Biochemist: The target is nitrilotriacetate monooxygenase from Hyphomicrobiales: MRDPEVHEDPSSAGIADTFKSAMRLFASGVTVITAGEGSGRRGVTASAVCSVTMDPPTLLVCVNRAGESYEAIREAGSFCVNLLGGEDEEAALCFAGQTGRRGVEQFTPFSWATLKTGAPVLEGALANLDCEISDRIDKGTHAVFFGTVRKVRVREGVPALVHFNRSFTSV

The starting nanobody, numbered sequentially along its chain, is: EVQLVESGGGLVQAGGSLRLSCVASGITLSGRVLAWYRQPPGNERDWVATIGNKGTYYADSVKGRFTVSRDNAKNTLYLQMNSLEPEDTATYYCWDKGYEIWGQGTLVTVSS

Here is the predicted structure of the unmutated complex.
Amino acid sequence: MRDPEVHEDPSSAGIADTFKSAMRLFASGVTVITAGEGSGRRGVTASAVCSVTMDPPTLLVCVNRAGESYEAIREAGSFCVNLLGGEDEEAALCFAGQTGRRGVEQFTPFSWATLKTGAPVLEGALANLDCEISDRIDKGTHAVFFGTVRKVRVREGVPALVHFNRSFTSV
Amino acid sequence: EVQLVESGGGLVQAGGSLRLSCVASGITLSGRVLAWYRQPPGNERDWVATIGNKGTYYADSVKGRFTVSRDNAKNTLYLQMNSLEPEDTATYYCWDKGYEIWGQGTLVTVSS
């Protein structure tokens, strides 16, 4: 990604801008969603993650269909949600395209494992939720992937990385 | 109103140094993700460097020669450019990720 996003639809600029402003006020945890294996591994920084049900444990993630991660998730049939801790700002920036690395090179500065599905699992994250895809809904520019959670890892005593009102903070 | 204003550009010979400044008003720079981009004449805008809360990141073409920093007391972002080469000739822009705003740019010309 060479340039930041630019608004391109002037007929929607008013409502789209105010929607974006409102969504920034939803304080949210920060995740990296990872999928694929070997040189096909991809990841994307995301906050659009939500618990769906506990029977079976199911979450959803929203992923831009134009990004490289969409195909990696779809082809793998699985993904890991890596919830970031306060020391994980570099990962948040990296998988958001803000450190200059692309594709599989985004993984190099960090340590990775696998749990159940083969999806990359970020070592040291606040939590990892390793998922198999159970459903997908395409909605405009994004896909909603429903994931049945197959394995969970949680670290105690780590502050969470939070995105609120245009900034990262730790809580 | 949030504004970013770049300064410090100019003409410099290859091998020289310049320090660019980006002064912010309407926001406090502490805790923000900020970046420098550059647009060579007739080309697309290229990413140069990013500064977050805990780290700095650089394009391969400038790594080791450029340093991004911020001075929270002066509400200013800096780009120190050393060992300049003609390929560094461009208009340099600062950018705030949170507001997705650009400065107006400052021109750097590196003569051989």

All structures and binding changes here are computed predictions, not measurements.

With G55P/Y57W/Y99R in the binder, is predicted binding tightened or loosened?

Structural biologist: Loosened, by the look of it. The replacements stiffen CDR2, enlarge its aromatic ring and add a positive charge to CDR3. Neither this mutant nor the starting design is placed reliably on the target, so contacts cannot explain the drop. The starting design remains the current lead.

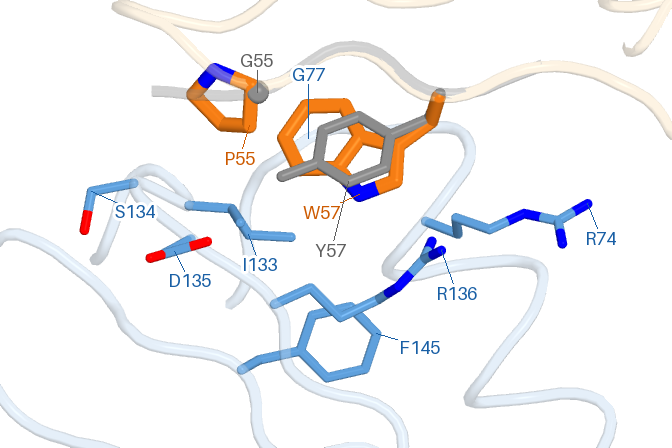
Y57W and G55P near target Arg74, Asp135, Arg136 and Phe145, with the old binder laid onto the new pose (old side chains gray, new ones orange, target residues blue). Dashes in these pictures mark polar contacts in a single prediction; the text follows the consensus of the predictions, so the two can differ.

Biochemist: Is Y57H expected to increase affinity?

Structural biologist: No; a decrease is expected. Histidine gives CDR2 a smaller, more polar ring, but with the docking uncertain, I cannot point to a lost contact.

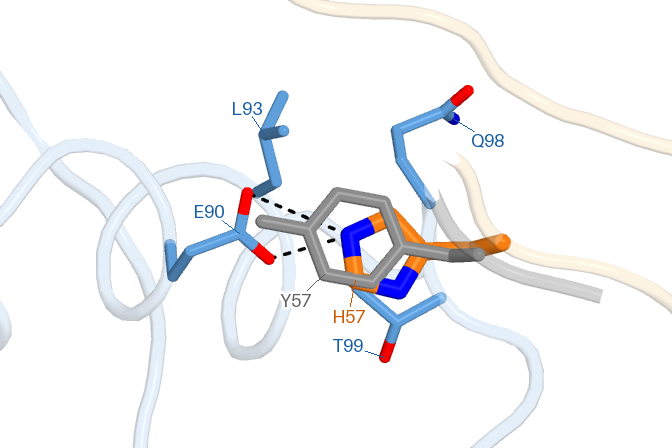
Y57H with target Glu90, Leu93, Gln98 and Thr99.

Biochemist: Is G98M tolerated without loss of predicted affinity?

Structural biologist: No, affinity is predicted to fall. A flexible CDR3 glycine gives way to a long hydrophobic side chain, with no dependable partner on the target for either.

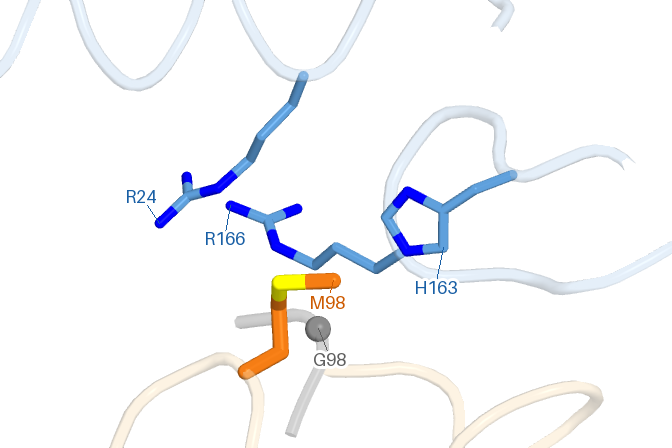
G98M with target Arg24, His163 and Arg166.

Biochemist: True or false: compared with the current lead, G31D changes modelled binding very little.

Structural biologist: True. An acid at this CDR1 position leaves the prediction about level and the binding site unresolved, so the glycine stays.

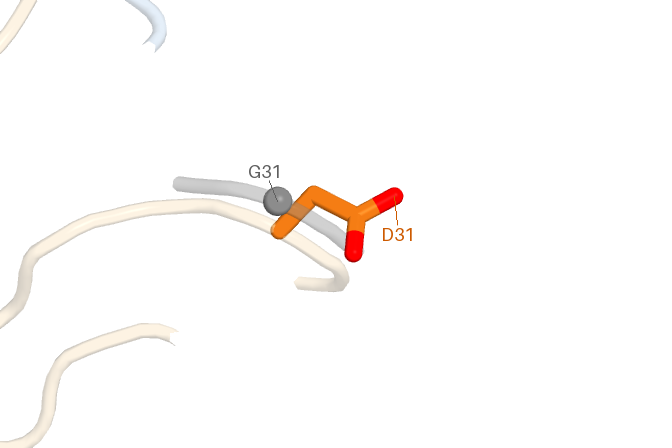
G31D, with no target residue close enough to draw.

Biochemist: Claim: G31L/G52S/N53D is a better predicted binder than the current lead. Agree or disagree?

Structural biologist: Disagree; it is predicted to bind worse. CDR1 gains a greasy side chain, and CDR2 a hydroxyl and an acid. No trustworthy complex emerges, and the three effects cannot be separated.

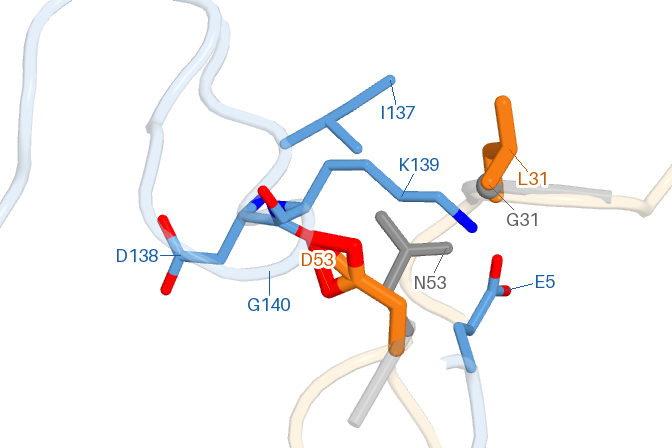
N53D and G31L near target Glu5, Asp138 and Lys139, with the old binder laid onto the new pose.

Biochemist: Does G52M show enhanced computed affinity over the current lead?

Structural biologist: No, computed affinity is diminished. CDR2 may need glycine's small size or backbone freedom here, although the placement is too doubtful to confirm that.

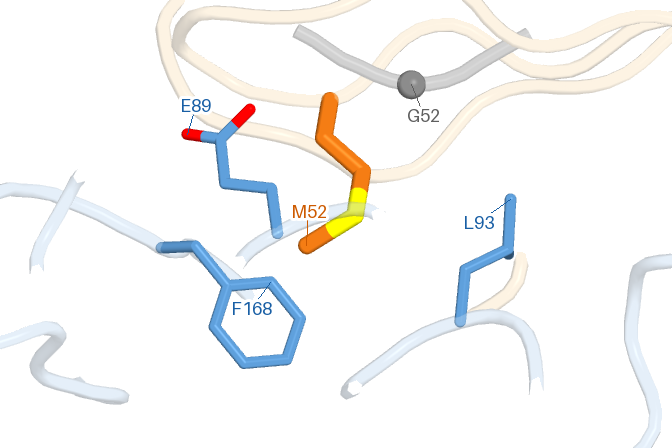
G52M with target Glu89, Leu93 and Phe168.

Biochemist: With G52Q, is modelled binding tightened or loosened?

Structural biologist: Loosened, it appears, again without a settled orientation. Polar glutamine and hydrophobic methionine both fare worse than glycine, which suggests that size or loop shape matters more than polarity.

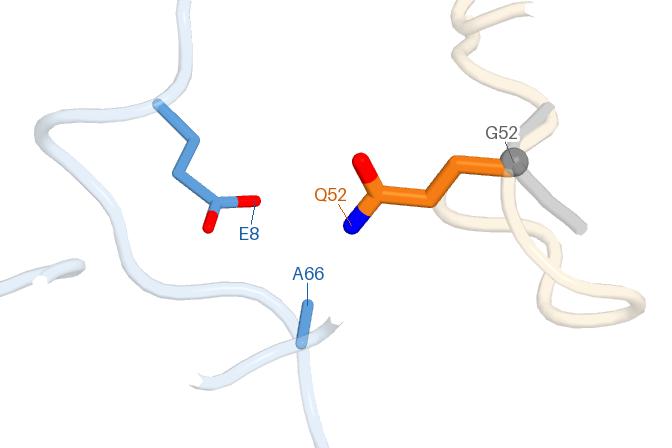
G52Q near target Glu8 and Ala66, with the old binder laid onto the new pose.

Biochemist: Is V33I/T50S/Y57R expected to increase affinity?

Structural biologist: No; a decrease is expected. CDR1 gains a methyl group, while CDR2 loses one and trades an aromatic ring for a positive charge. The complex is too uncertain to say which matters.

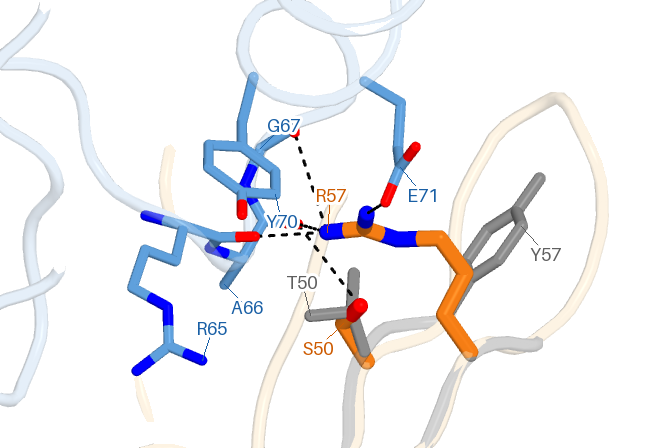
Y57R and T50S near target Arg65, Tyr70 and Glu71, with the old binder laid onto the new pose.

Biochemist: Is K97P tolerated without loss of predicted affinity?

Structural biologist: Yes, and predicted affinity even improves. The binder now takes a well-defined position, with Pro97 in CDR3 resting against target Gln98. Proline may hold the loop in a suitable shape, or removing lysine's charge may help. This mutant becomes the current lead.

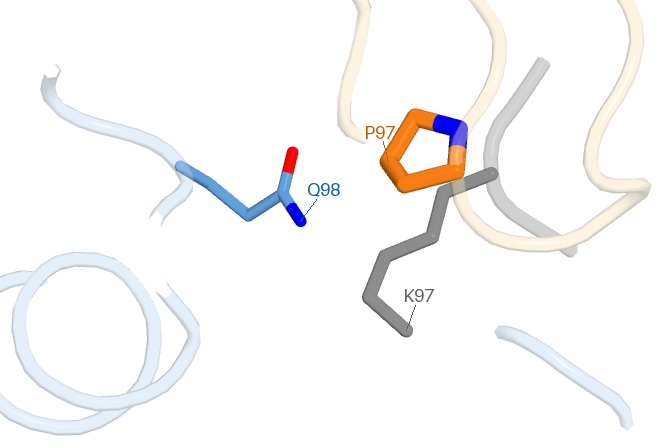
K97P with target Gln98.

Biochemist: True or false: N53G changes the current lead's modelled binding very little.

Structural biologist: True. Asparagine and glycine at this CDR2 position both make a backbone hydrogen bond with target Glu89, which may explain the tolerance. Elsewhere, binder Lys54 gains a hydrogen bond to target Ser170, and binder Arg32 settles against target Arg166 despite their like charges. With no net advantage, Asn53 stays.

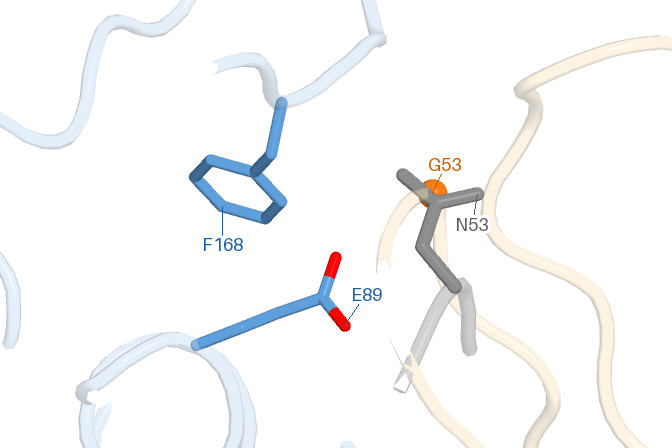
N53G with target Glu89 and Phe168.

Biochemist: Claim: G31N/Y57H/Y99L is a better predicted binder than the current lead. Agree or disagree?

Structural biologist: Disagree; it is predicted to bind far worse. In the current lead, Gly31 grazes target Ser167, Tyr57 lies against target Glu90, Leu93 and Thr99, and Tyr99 leans on target Arg166. The mutant no longer docks convincingly. Losing two broad tyrosine faces is a plausible cause, though no single replacement can be blamed.

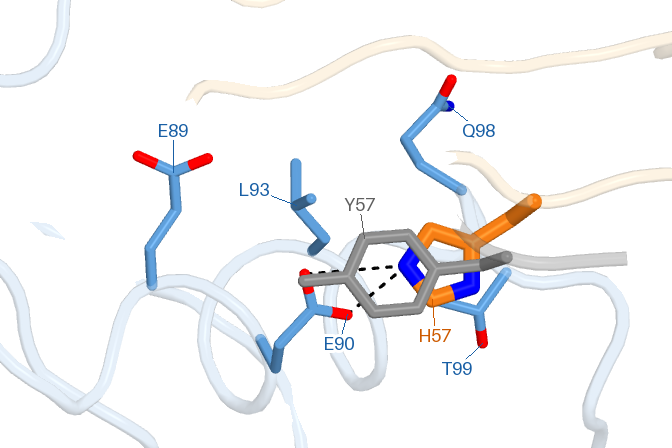
Y57H with target Glu89, Glu90, Leu93 and Thr99.

Biochemist: Does G52F/K54N/W95N show enhanced computed affinity?

Structural biologist: No, computed affinity is greatly diminished, and the placement becomes unreliable. Beforehand, binder Gly52 just reaches target Glu89 and Leu93, and Trp95 in CDR3 brushes target Gln98. Binder Lys54 forms a salt bridge with target Glu87, plus packing and a backbone hydrogen bond with Glu89. Asparagine cannot keep that bridge, and phenylalanine may crowd CDR2, but the effects are entangled.

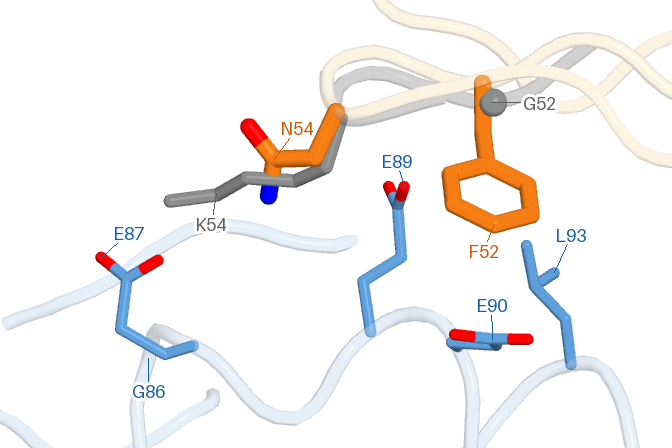
G52F and K54N near target Glu87, Glu89 and Leu93, with the mutant laid onto the earlier pose.

Biochemist: With Y99P, is predicted binding tightened or loosened?

Structural biologist: Greatly loosened, by the look of it. Binder Tyr99 lies against target Arg166, and with proline no dependable interface remains. Aromatic rings suit arginine's flat charged group, so this version of CDR3 may rely on that packing, or may resist the added backbone constraint.

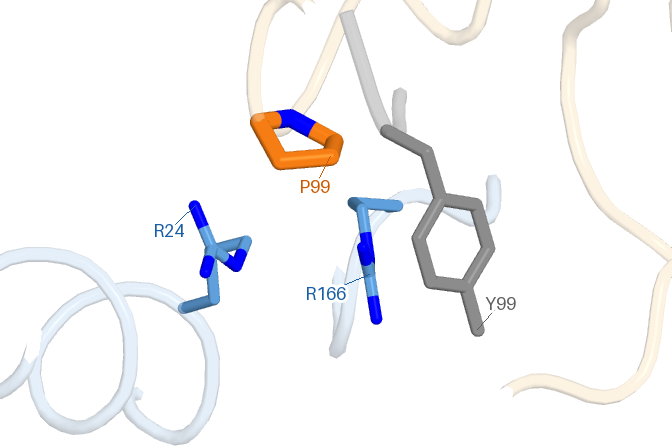
Y99P with target Arg24 and Arg166.

Biochemist: Is R32K/V33P/G52N expected to increase affinity?

Structural biologist: No; a large decrease is expected, and the docking becomes uncertain. In the current lead, Arg32 hydrogen-bonds to target Ser167, Val33 sits against target Leu93 and Phe168, and Gly52 skims target Glu89 and Leu93. Proline could distort CDR1 at that hydrophobic patch, but the shorter lysine or the bulkier asparagine could also contribute.

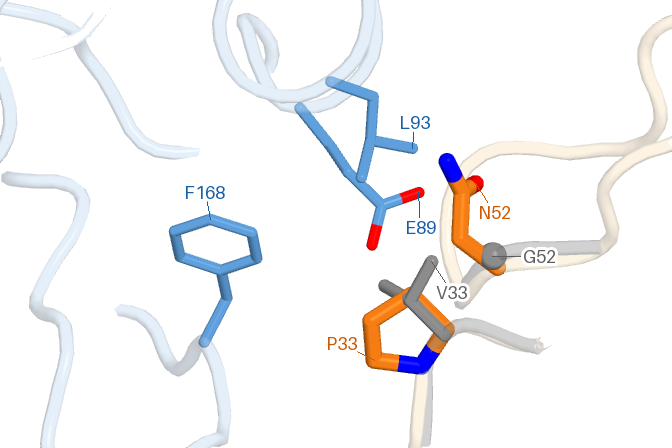
V33P and G52N near target Glu89, Leu93 and Phe168, with the mutant laid onto the earlier pose.

Biochemist: Is L29I/G98D/Y99P tolerated without loss of predicted affinity?

Structural biologist: Yes, and predicted affinity improves greatly, making this the current lead. Binder Asp98 keeps glycine's backbone hydrogen bond with target Arg166 and adds salt bridges to target Lys20 and Arg24. Binder Pro99 only grazes Arg166, where tyrosine packs, and CDR1 position 29 has no consistent contact before or after. Binder Asn53 gains packing on target Ser167 and Phe168, while binder Val33 leaves Phe168, binder Glu100 loses its bridge to Lys20, and binder Arg32 nears the like-charged Arg166.

Since Y99P alone is so damaging, its companions must make the difference. I infer that the aspartate's fit to this basic patch matters most, though it is never tested alone.

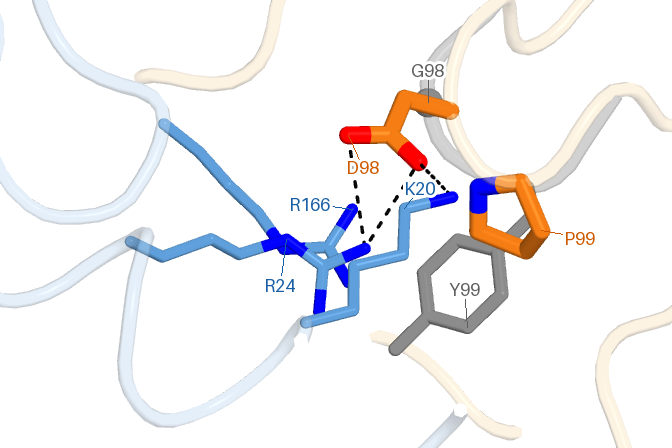
G98D and Y99P near target Lys20, Arg24 and Arg166, with the old binder laid onto the new pose.

Biochemist: True or false: T50N/N53T/G55K changes modelled binding very little.

Structural biologist: False; modelled binding deteriorates sharply. Binder Asn50 keeps threonine's hydrogen bond to the backbone of target Gln98, and binder Thr53 keeps asparagine's contacts while adding a hydrogen bond to target Glu89. Binder Val33 also regains target Phe168. However, binder Lys55 loses glycine's backbone hydrogen bond with Glu89, and neighbouring Lys54 loses its own backbone bond and packing there, along with its bond to target Ser170. Lysine beside glutamate sounds attractive, but the shape of this CDR2 turn probably matters more, and any of the replacements could disturb it.

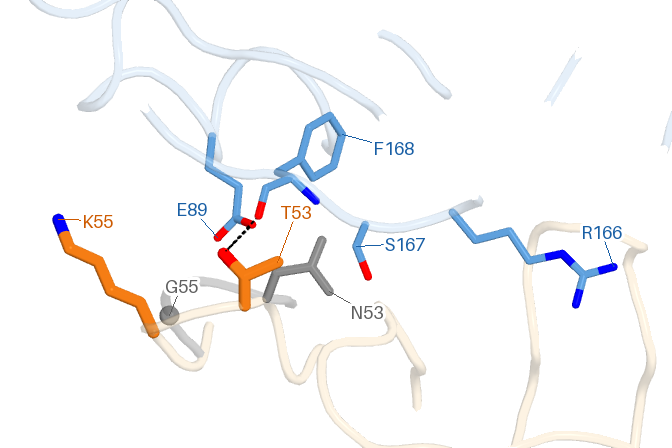
N53T and G55K with target Glu89, Arg166, Ser167 and Phe168.

Biochemist: Claim: I27P/K54M/W95K is a better predicted binder than the current lead. Agree or disagree?

Structural biologist: Agree, it is predicted to bind better, and all three replacements carry forward. Binder Met54 retains lysine's backbone hydrogen bond and packing with target Glu89, and trades the bond to target Ser170 for packing on Phe168 and Thr169. An uncharged, flexible chain plausibly suits that aromatic surface. Binder Lys95 has less contact with target Gln98 than tryptophan does, and CDR1 position 27 has no steady partner either way. Binder Val33 regains Phe168 and binder Asp98 presses against target Arg166, while binder Asn53 loses its packing on target Ser167 and Phe168. The credit belongs to the combination.

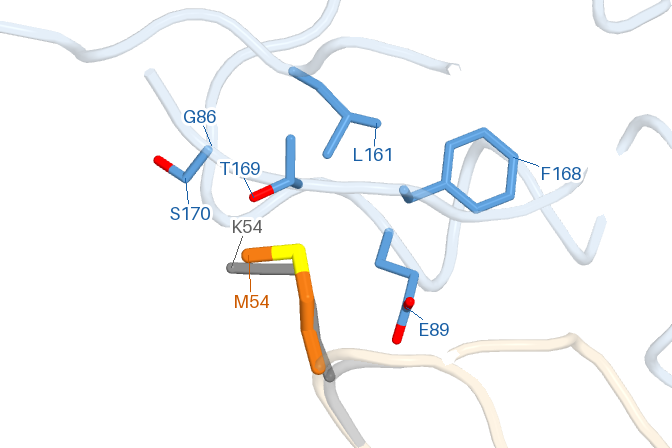
K54M with target Glu89, Leu161, Phe168, Thr169 and Ser170.

Biochemist: Does G31F/R32K/Y57K show enhanced computed affinity over the current lead?

Structural biologist: No, computed affinity is greatly diminished, and no credible placement survives. In the current lead, Gly31 makes a backbone hydrogen bond with target Ser167, and Arg32 lies against the like-charged target Arg166. Binder Tyr57 hydrogen-bonds to target Glu89 and covers Glu89, Glu90 and Leu93. Lysine complements those acids but lacks the ring, and phenylalanine may crowd CDR1; neither explanation is isolated.

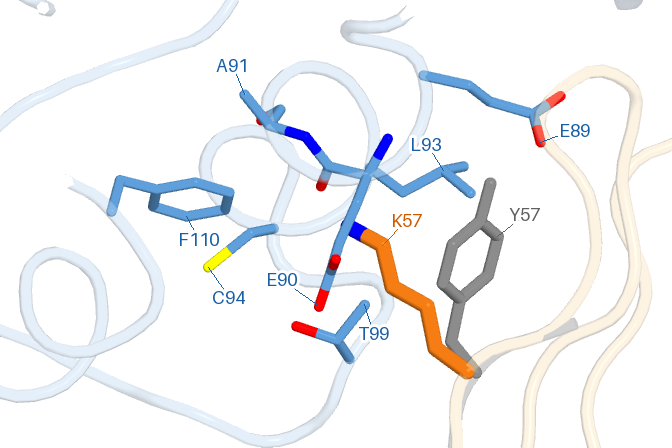
Y57K near target Glu89, Glu90, Leu93 and Thr99, with the mutant laid onto the earlier pose.

Biochemist: Which design comes out best overall?

Structural biologist: The one carrying I27P/L29I/K54M/W95K/K97P/G98D/Y99P, which has a confidently modelled interface and is predicted to bind far better than the start: EVQLVESGGGLVQAGGSLRLSCVASGPTISGRVLAWYRQPPGNERDWVATIGNMGTYYADSVKGRFTVSRDNAKNTLYLQMNSLEPEDTATYYCKDPDPEIWGQGTLVTVSS

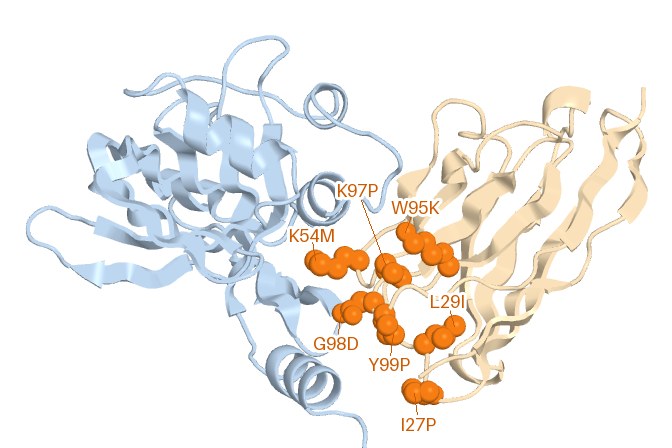
The whole final complex, with the target pale blue, the binder pale orange and side chains that differ from the start as orange spheres.

Biochemist: What does this target want from a binder?

Structural biologist: In CDR3, the predictions favor proline at 97 against target Gln98, and an acid at 98 facing target Arg24 and Arg166. In CDR2, they favor backbone hydrogen bonds from positions 53 to 55 to target Glu89, with glycine at 55 and a flexible hydrophobic residue at 54 reaching target Phe168. Binder Tyr57 and Val33 supply an aromatic ring and a small hydrophobic side chain against target Leu93.

Around these, binder Gly31 hydrogen-bonds with target Ser167, and binder Thr50 with the backbone of target Gln98. Framework Trp47 rests on target Thr99 and Gly100, and framework Asp60 pairs with target Arg101, though neither framework position is varied.

The predictions disfavor bulk at binder position 52, replacing Tyr57, and Pro99 without its companion replacements. Mutants that put lysine at 55 or 57 also fare poorly, albeit alongside other changes, suggesting that near target Glu89, loop shape and packing count for more than an opposite charge.